# Reading a minibinder's interface with an EthD domain protein

A methionine in a loop of the target, an EthD domain-containing protein from Actinomycetes, meets several side chains of our 66-residue minibinder at once. Nearby lie a helix bearing a phenylalanine and an aspartate, and a mostly nonpolar patch beside a strand. Every structure here is a computed model, and each verdict rests on a prediction about the interface, with no affinity ever measured.

Target sequence: MARTIMMVFTNPRSAEQEAEYNAWYNQVHLKELLDVPGVVAATRYRVAEGAGTTEPSHRYVALYEVEGEPAAVFGALATRTADMSMSPALDTEGAQVVFWEAIDGGSLSR

Starting binder sequence: HIVTPKELKSLLRNPPVDSRYAVKALFKYWELINEVKRNYKDISKEEMEEIKRLQREYMERVLSSN

In silico complex, binder last:
């Protein structure tokens, strides 16, 4: 995992549009994000059912591994969106973007 | 109401610049540009490139206003 990640939290506009939203995201949008300078990997997650944990505000998150300064990567992304397609199935009103940086000593594994 | 190419250019030429709302601005104009692409298929390449340039310049101003 890179030392910096960008998480983008989104929802489809409706249950009826969820399949369209996921198809566009996986088949088109992720590739466009990988062309942004500094974005080096992309993985999407959905809320796992059945764990009985907190009710989330978003059912999907895209996790991007990033190299370089967060402000520079976000600027490169922001100025390229004019060339990116957007599915009408994406709910833009609630979208959230957060950069996270690794903490020294904050990683263990088995 | 579907924003016209003329209305979108007007919005992009005189937008509010507030870095606290950069993410909202990003998604708003990304959405509006794609609505114009979908609903005005006869738009010239030159006009579409002008809209894209205006959006890039706007986002540069928003991000530099910290």
């Amino acid at each position: 995992m890179a030392r910096t990640i960008m998480m983008v939290f989104t929802n489809p506009r409706s249950a009826e549009q969820e399949a369209e939203y996921n198809a566009w995201y996986n088949q088109v949008h992720l590739k466009e994000l990988l062309d942004v300078p500094g974005v080096v990997a992309a993985t999407r997650y959905r809320v796992a059912e059945g764990a009985g944990t907190t009710e989330p505000s978003h059912r999907y998150v895209a996790l991007y591994e990033v190299e370089g300064e967060p402000a520079a990567v976000f600027g490169a992304l922001a100025t390229r969106t004019a060339d990116m397609s957007m599915s009408p199935a994406l709910d833009t009103e609630g979208a959230q973007v957060v950069f996270w940086e690794a903490i020294d000593g904050g990683s263990l594994s088995r | 109401h579907i924003v016209t190419p003329k209305e979108l250019k007007s919005l992009l030429r005189n937008p509010p610049v507030d870095s606290r709302y950069a993410v909202k601005a990003l998604f708003k104009y990304w959405e509006l540009i794609n609505e114009v692409k979908r609903n005005y298929k006869d738009i010239s390449k030159e006009e579409m490139e002008e809209i894209k340039r205006l959006q890039r310049e706007y986002m540069e101003r928003v991000l530099s206003s910290n």

That methionine is the target's Met86. The binder's second helix runs past it, setting Trp30 among the target's Trp24, His29, Thr81, Met84, Ser85, Met86 and Leu90. The binder's third helix follows the target helix from Phe74 to Asp83. Each step makes one mutation in the parent sequence, meaning the best design up to that point.

## The start of the second helix

What happens with Y21K, in the loop leading into the binder's second helix? The mutation is predicted to be deleterious. Neither tyrosine nor lysine makes a lasting contact with the target. Farther off, the binder's Arg56 loses its salt bridge to the target's Asp83, and its Glu60 leaves the target's Thr79. The contacts give no direct explanation, though the tyrosine may help the binder hold its shape.

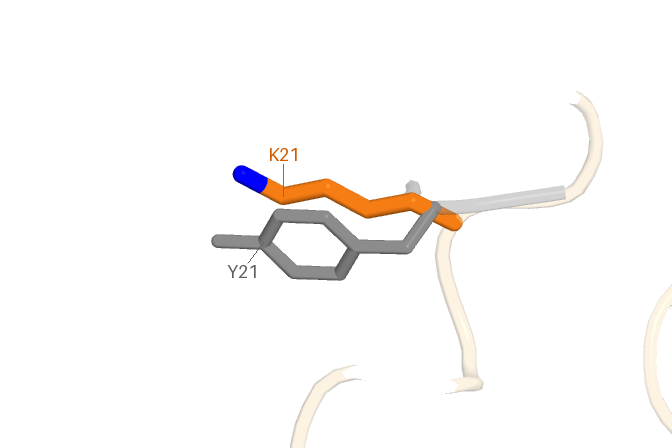
Y21K, with no target residue near enough to draw; close-ups show the old side chain in gray, the new one in orange and target residues in blue. In every panel, a dashed line is a polar contact in that particular model; the discussion ignores those that don't recur across predictions.

How does V23A fare, just inside that helix? It gives a poorer predicted binder. Valine rests against the target's Phe74 and Val97, whereas alanine only grazes Phe74. The same Arg56 and Glu60 contacts disappear too. Removing two methyl groups probably leaves a gap between nonpolar surfaces.

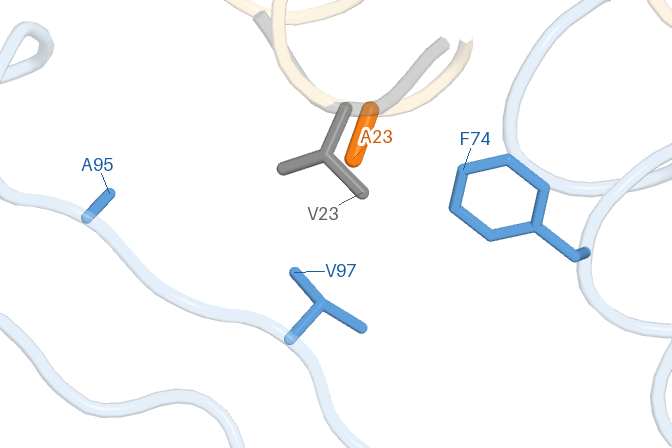
V23A beside the target's Phe74, Ala95 and Val97.

What about F27Y, one turn along the binder's helix? This change is predicted to be neutral, so the parent sequence stays. Phenylalanine lies against the target's Thr92, Ala95 and Val97; tyrosine keeps Thr92 and Ala95 but trades Val97 for Leu90. The binder's Lys24 gains a hydrogen bond to the target's Glu93 backbone, while its Arg38 loses one to the Met86 backbone, and the Arg56 and Glu60 contacts lapse again. The patch seems to accept a ring with or without a hydroxyl.

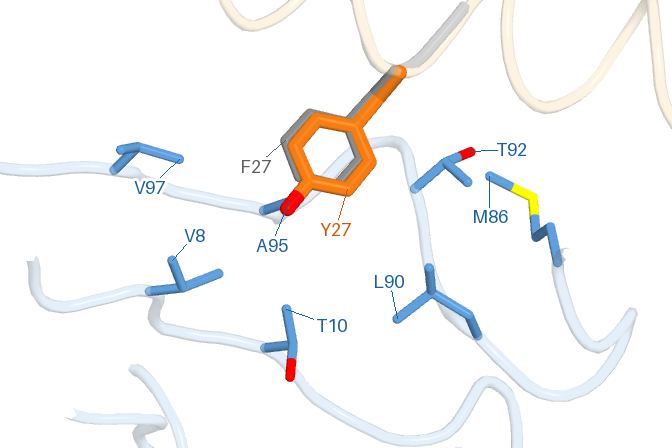
F27Y among target residues including Leu90, Thr92, Ala95 and Val97.

## Charged partners and the nonpolar patch

What does R56Q do in the binder's third helix? The result is a poorer predicted binder. Glutamine still touches the target's Thr79 but, being uncharged, cannot form arginine's salt bridge with Asp83. The binder's Leu26 and Lys52 pick up packing against the target's Leu77 and Asp83, respectively, while the Arg38 hydrogen bond and the Glu60 contact go. Losing positive charge near an acidic residue may be the cost, though this bridge also vanishes in the neutral F27Y variant.

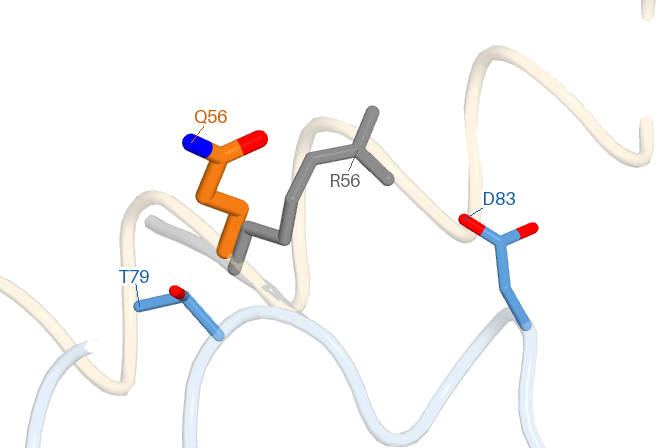
R56Q next to the target's Thr79 and Asp83.

And if we make E31L, back on the second helix? That is predicted to be deleterious. The binder's glutamate forms a salt bridge with the target's Arg13, hydrogen-bonds to Thr92, and lies against both Thr92 and Met86. Leucine retains only the Met86 contact, and the binder's Arg38 and Arg56 lose their polar links as well. A hydrocarbon side chain cannot supply the charge or hydrogen bond that this spot appears to favor.

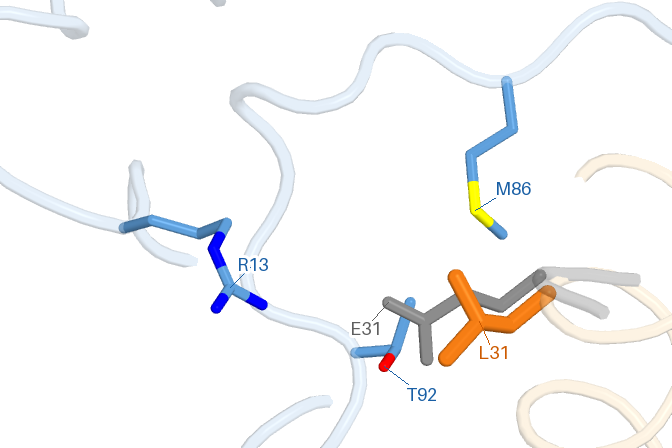
E31L with the target's Arg13, Met86 and Thr92.

Where does F27N leave us? With a far poorer predicted binder. In place of a ring spread over the target's Thr92, Ala95 and Val97, asparagine merely brushes Met86, Thr92 and Ala95. The binder's Glu31 also stops packing against Thr92, and the Arg38 and Arg56 links are lost. A small polar amide probably leaves the patch uncovered while gaining little in return.

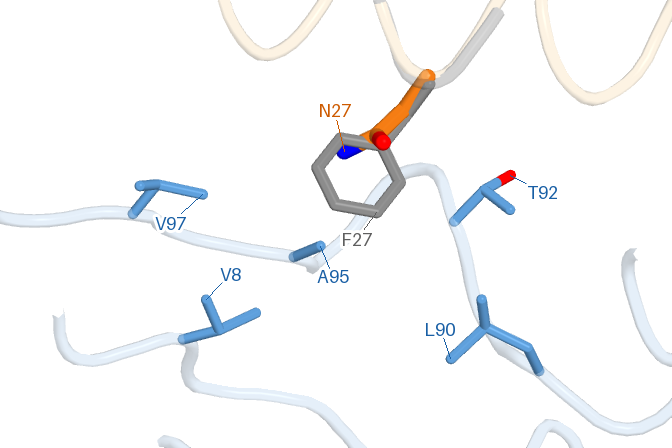
F27N facing the target's Val8, Leu90, Thr92, Ala95 and Val97.

## Around the target's Ala82 and Ala95

What comes of Q55W, in the binder's third helix? The variant is neither a better nor a poorer predicted binder. Glutamine hydrogen-bonds to the target's Ala78 backbone and to Thr81. Tryptophan keeps the Ala78 bond and lies against Thr81 and Ala82. Meanwhile the binder's Asn34 and Arg38 lose their bonds to the Met84 and Met86 backbones, and its Lys52 leaves Ala82. The new packing may simply offset those losses.

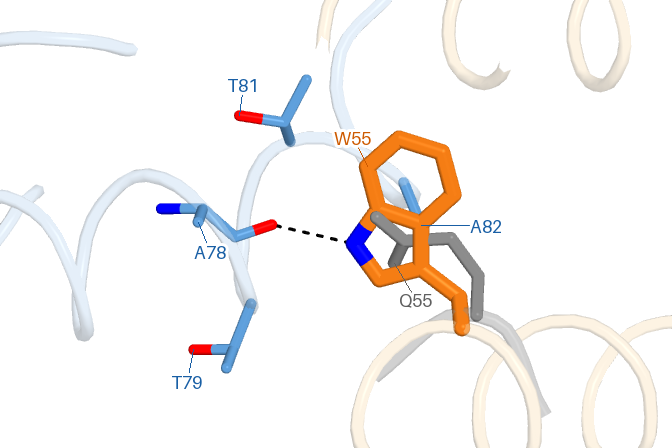
Q55W alongside the target's Ala78, Thr79, Thr81 and Ala82.

How about K52Y, a turn earlier in the same helix? It is predicted to be strongly deleterious. Lysine touches the target's Ala82 and forms a salt bridge with Asp83; tyrosine touches both but brings no positive charge. Hydrogen bonds from the binder's Asn34 to Met84, Arg38 to Met86 and Gln55 to Thr81 also go. Together with R56Q, this suggests that the region around Asp83 prefers basic partners, though the ring's bulk could contribute here.

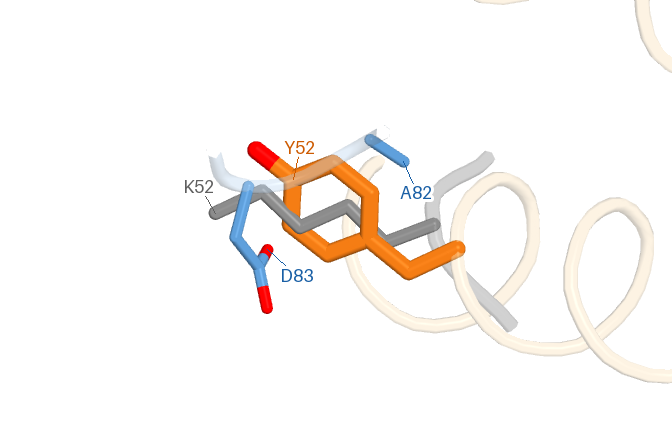
K52Y against the target's Ala82 and Asp83.

What does the nonpolar patch make of F27V? This too is a poorer predicted binder. Valine reaches the target's Thr92 but misses Ala95 and Val97, which phenylalanine covers. The binder's Lys52 gains packing against Asp83, and the Arg38 and Arg56 links drop out. The penalty is smaller than with asparagine, suggesting that nonpolar character helps but cannot replace reach.

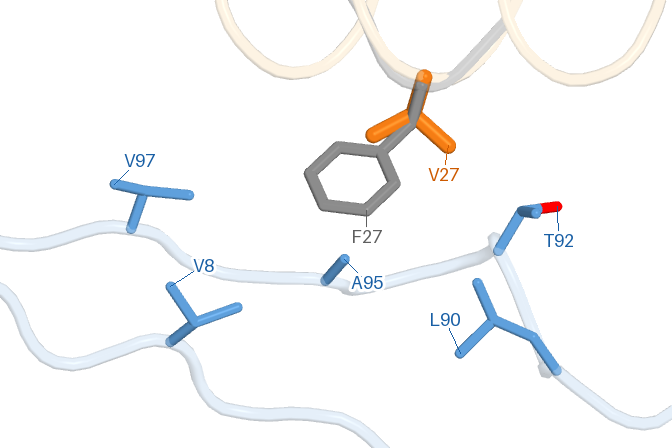
F27V near the target's Leu90, Thr92, Ala95 and Val97.

What follows from Q55D, back in the third helix? It yields a better predicted binder, which becomes the parent sequence. Aspartate gives up glutamine's hydrogen bonds to the target's Ala78 and Thr81 and simply rests against Ala82. Even the salt bridge from the binder's Arg56 to Asp83 is lost, so the contacts at this position do not explain the gain. One possibility is that aspartate's negative charge suits the binder's own nearby Lys52 and Arg56. With tryptophan also tolerated, glutamine's particular pair of bonds looks dispensable.

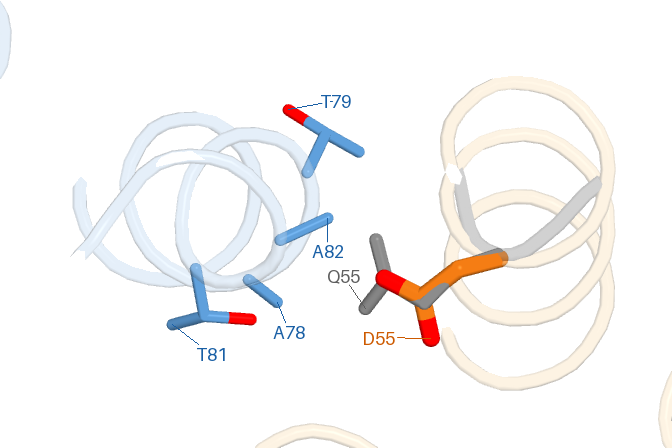
Q55D beside the target's Ala78, Thr79, Thr81 and Ala82.

## Near the target's Phe74 and Val97

With Asp55 in place, what is the effect of A22W at the start of the binder's second helix? The mutation is predicted to be deleterious. Alanine scarcely reaches the target's Phe74, and tryptophan packs against it properly, but the binder's Leu63 loses its own contact with that ring. The large side chain may be displacing a neighbor that already serves the purpose.

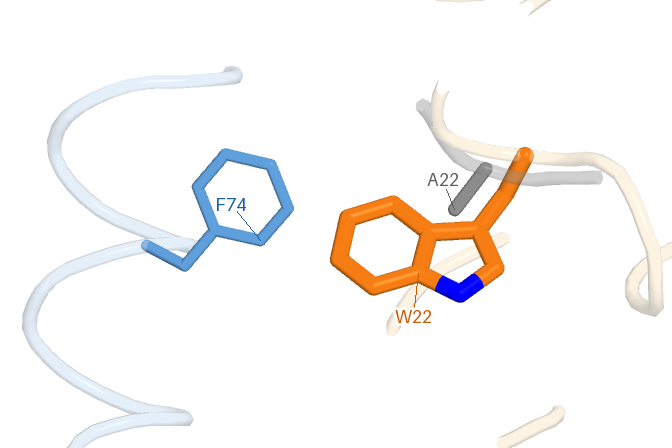
A22W next to the target's Phe74.

How does L26Y turn out, one turn further on? It makes a far poorer predicted binder. Leucine sits against the target's Phe74, Ala78 and Thr81; tyrosine keeps Phe74 and Ala78 but exchanges Thr81 for Leu77. The binder's Trp30 loses a hydrogen bond that it makes to the Thr81 backbone in the parent sequence, and its Asp55 comes away from Ala82. A rigid ring probably fits this space badly and disturbs the neighbors.

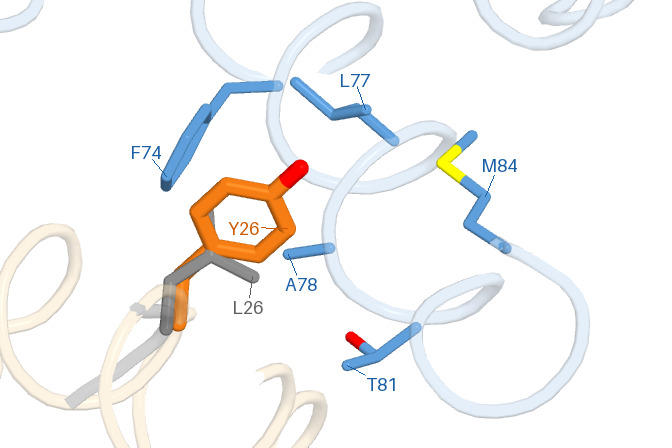
L26Y among the target's Phe74, Leu77, Ala78, Thr81 and Met84.

What if the binder carries F27L? That is predicted to be deleterious. Leucine holds on to the target's Ala95 but loses phenylalanine's contacts with Thr92 and Val97. Like valine, it is nonpolar yet covers only part of the patch. Since only tyrosine matches phenylalanine among the replacements, a broad, flat ring seems to be what counts.

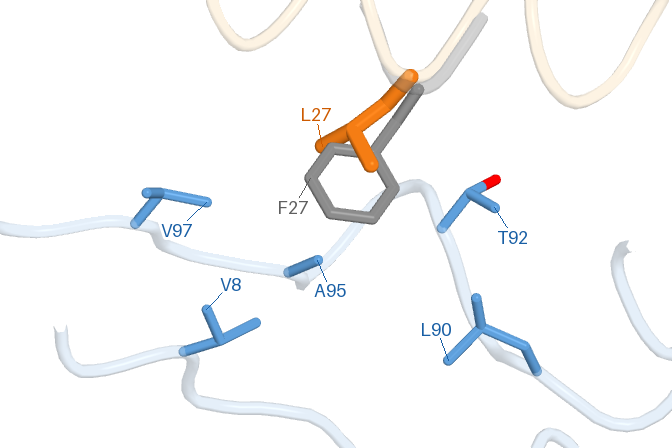
F27L opposite the target's Val8, Leu90, Thr92, Ala95 and Val97.

## The binder's loop and second helix

What should we expect from P15S, in the binder's loop ahead of the second helix? The change is predicted to be beneficial, and it joins Q55D in the parent sequence. Neither proline nor serine keeps any steady contact with the target, so the contacts cannot account for the gain. Serine frees the backbone from proline's ring and might let the loop settle more comfortably, but that is conjecture.

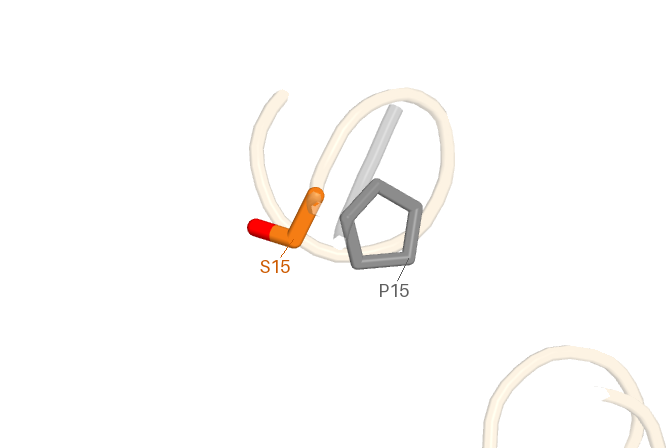
P15S, with no target residue close enough to be drawn.

How does L26F compare with this parent sequence? It is a much poorer predicted binder. Phenylalanine keeps leucine's contacts with the target's Ala78 and Thr81 and adds Leu77, but loses Phe74. The binder's Asp55 swaps its packing on Ala82 for a hydrogen bond to Thr81, while its Trp30 and Arg38 lose their bonds to the Thr81 and Met86 backbones. Both aromatic replacements fare badly, which points to the ring's size and shape more than to tyrosine's hydroxyl.

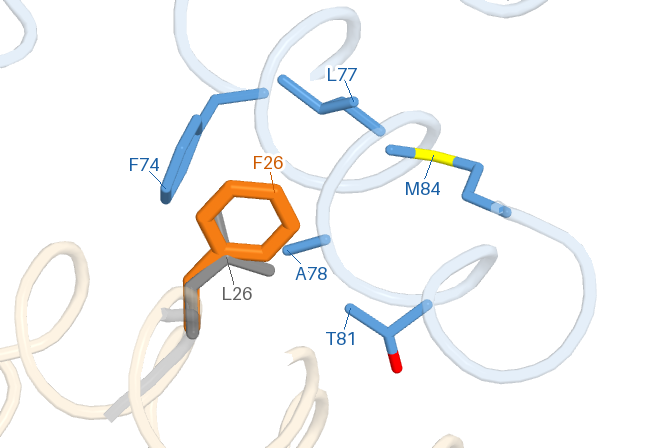
L26F with the target's Phe74, Leu77, Ala78, Thr81 and Met84.

What happens with R38L, toward the far end of the binder's second helix? The mutation is predicted to be strongly deleterious. Arginine hydrogen-bonds to the target's Met86 backbone, which leucine's side chain cannot do. No reliable placement emerges for this variant, so its contacts cannot be described. That bond is also absent in the neutral F27Y and Q55W variants, so arginine's length or charge may matter beyond the bond itself.

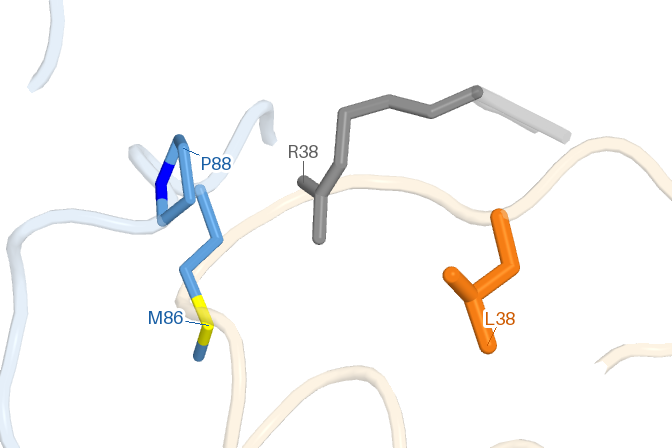
R38L near the target's Met86 and Pro88, with the variant laid onto the pose of the parent sequence.

## What the target asks of a binder

The best design carries Q55D and P15S. It is a far better predicted binder than the starting design, and its interface is modelled with confidence.

Final binder sequence: HIVTPKELKSLLRNSPVDSRYAVKALFKYWELINEVKRNYKDISKEEMEEIKRLDREYMERVLSSN

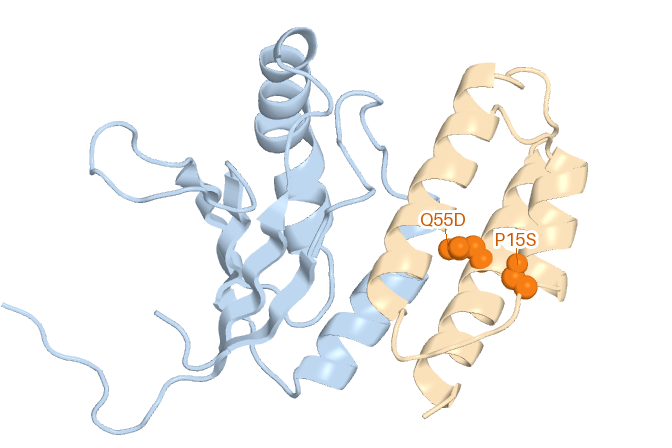
The whole final complex, with the target in pale blue, the binder in pale orange and the side chains that differ from the start as orange spheres.

The predictions favor a closely fitted nonpolar core on the binder's second helix: valine at 23 against the target's Phe74 and Val97, leucine at 26 against the target helix, and phenylalanine or tyrosine at 27 over Thr92 and Ala95. The binder's Trp30, Asn34 and Lys37 hydrogen-bond to the target's backbone between Thr81 and Met86, with Trp30 also packing widely, although no step tests them.

Around that core, the predictions favor keeping the binder's Glu31 opposite the target's Arg13, Arg38 by the Met86 backbone, and Lys52 and Arg56 near Asp83. They also prefer aspartate at binder position 55, serine at 15 and tyrosine at 21, for reasons the contacts leave open. They argue against shrinking positions 23 or 27, adding rings at 22 or 26, and putting uncharged side chains at 31, 38, 52 or 56.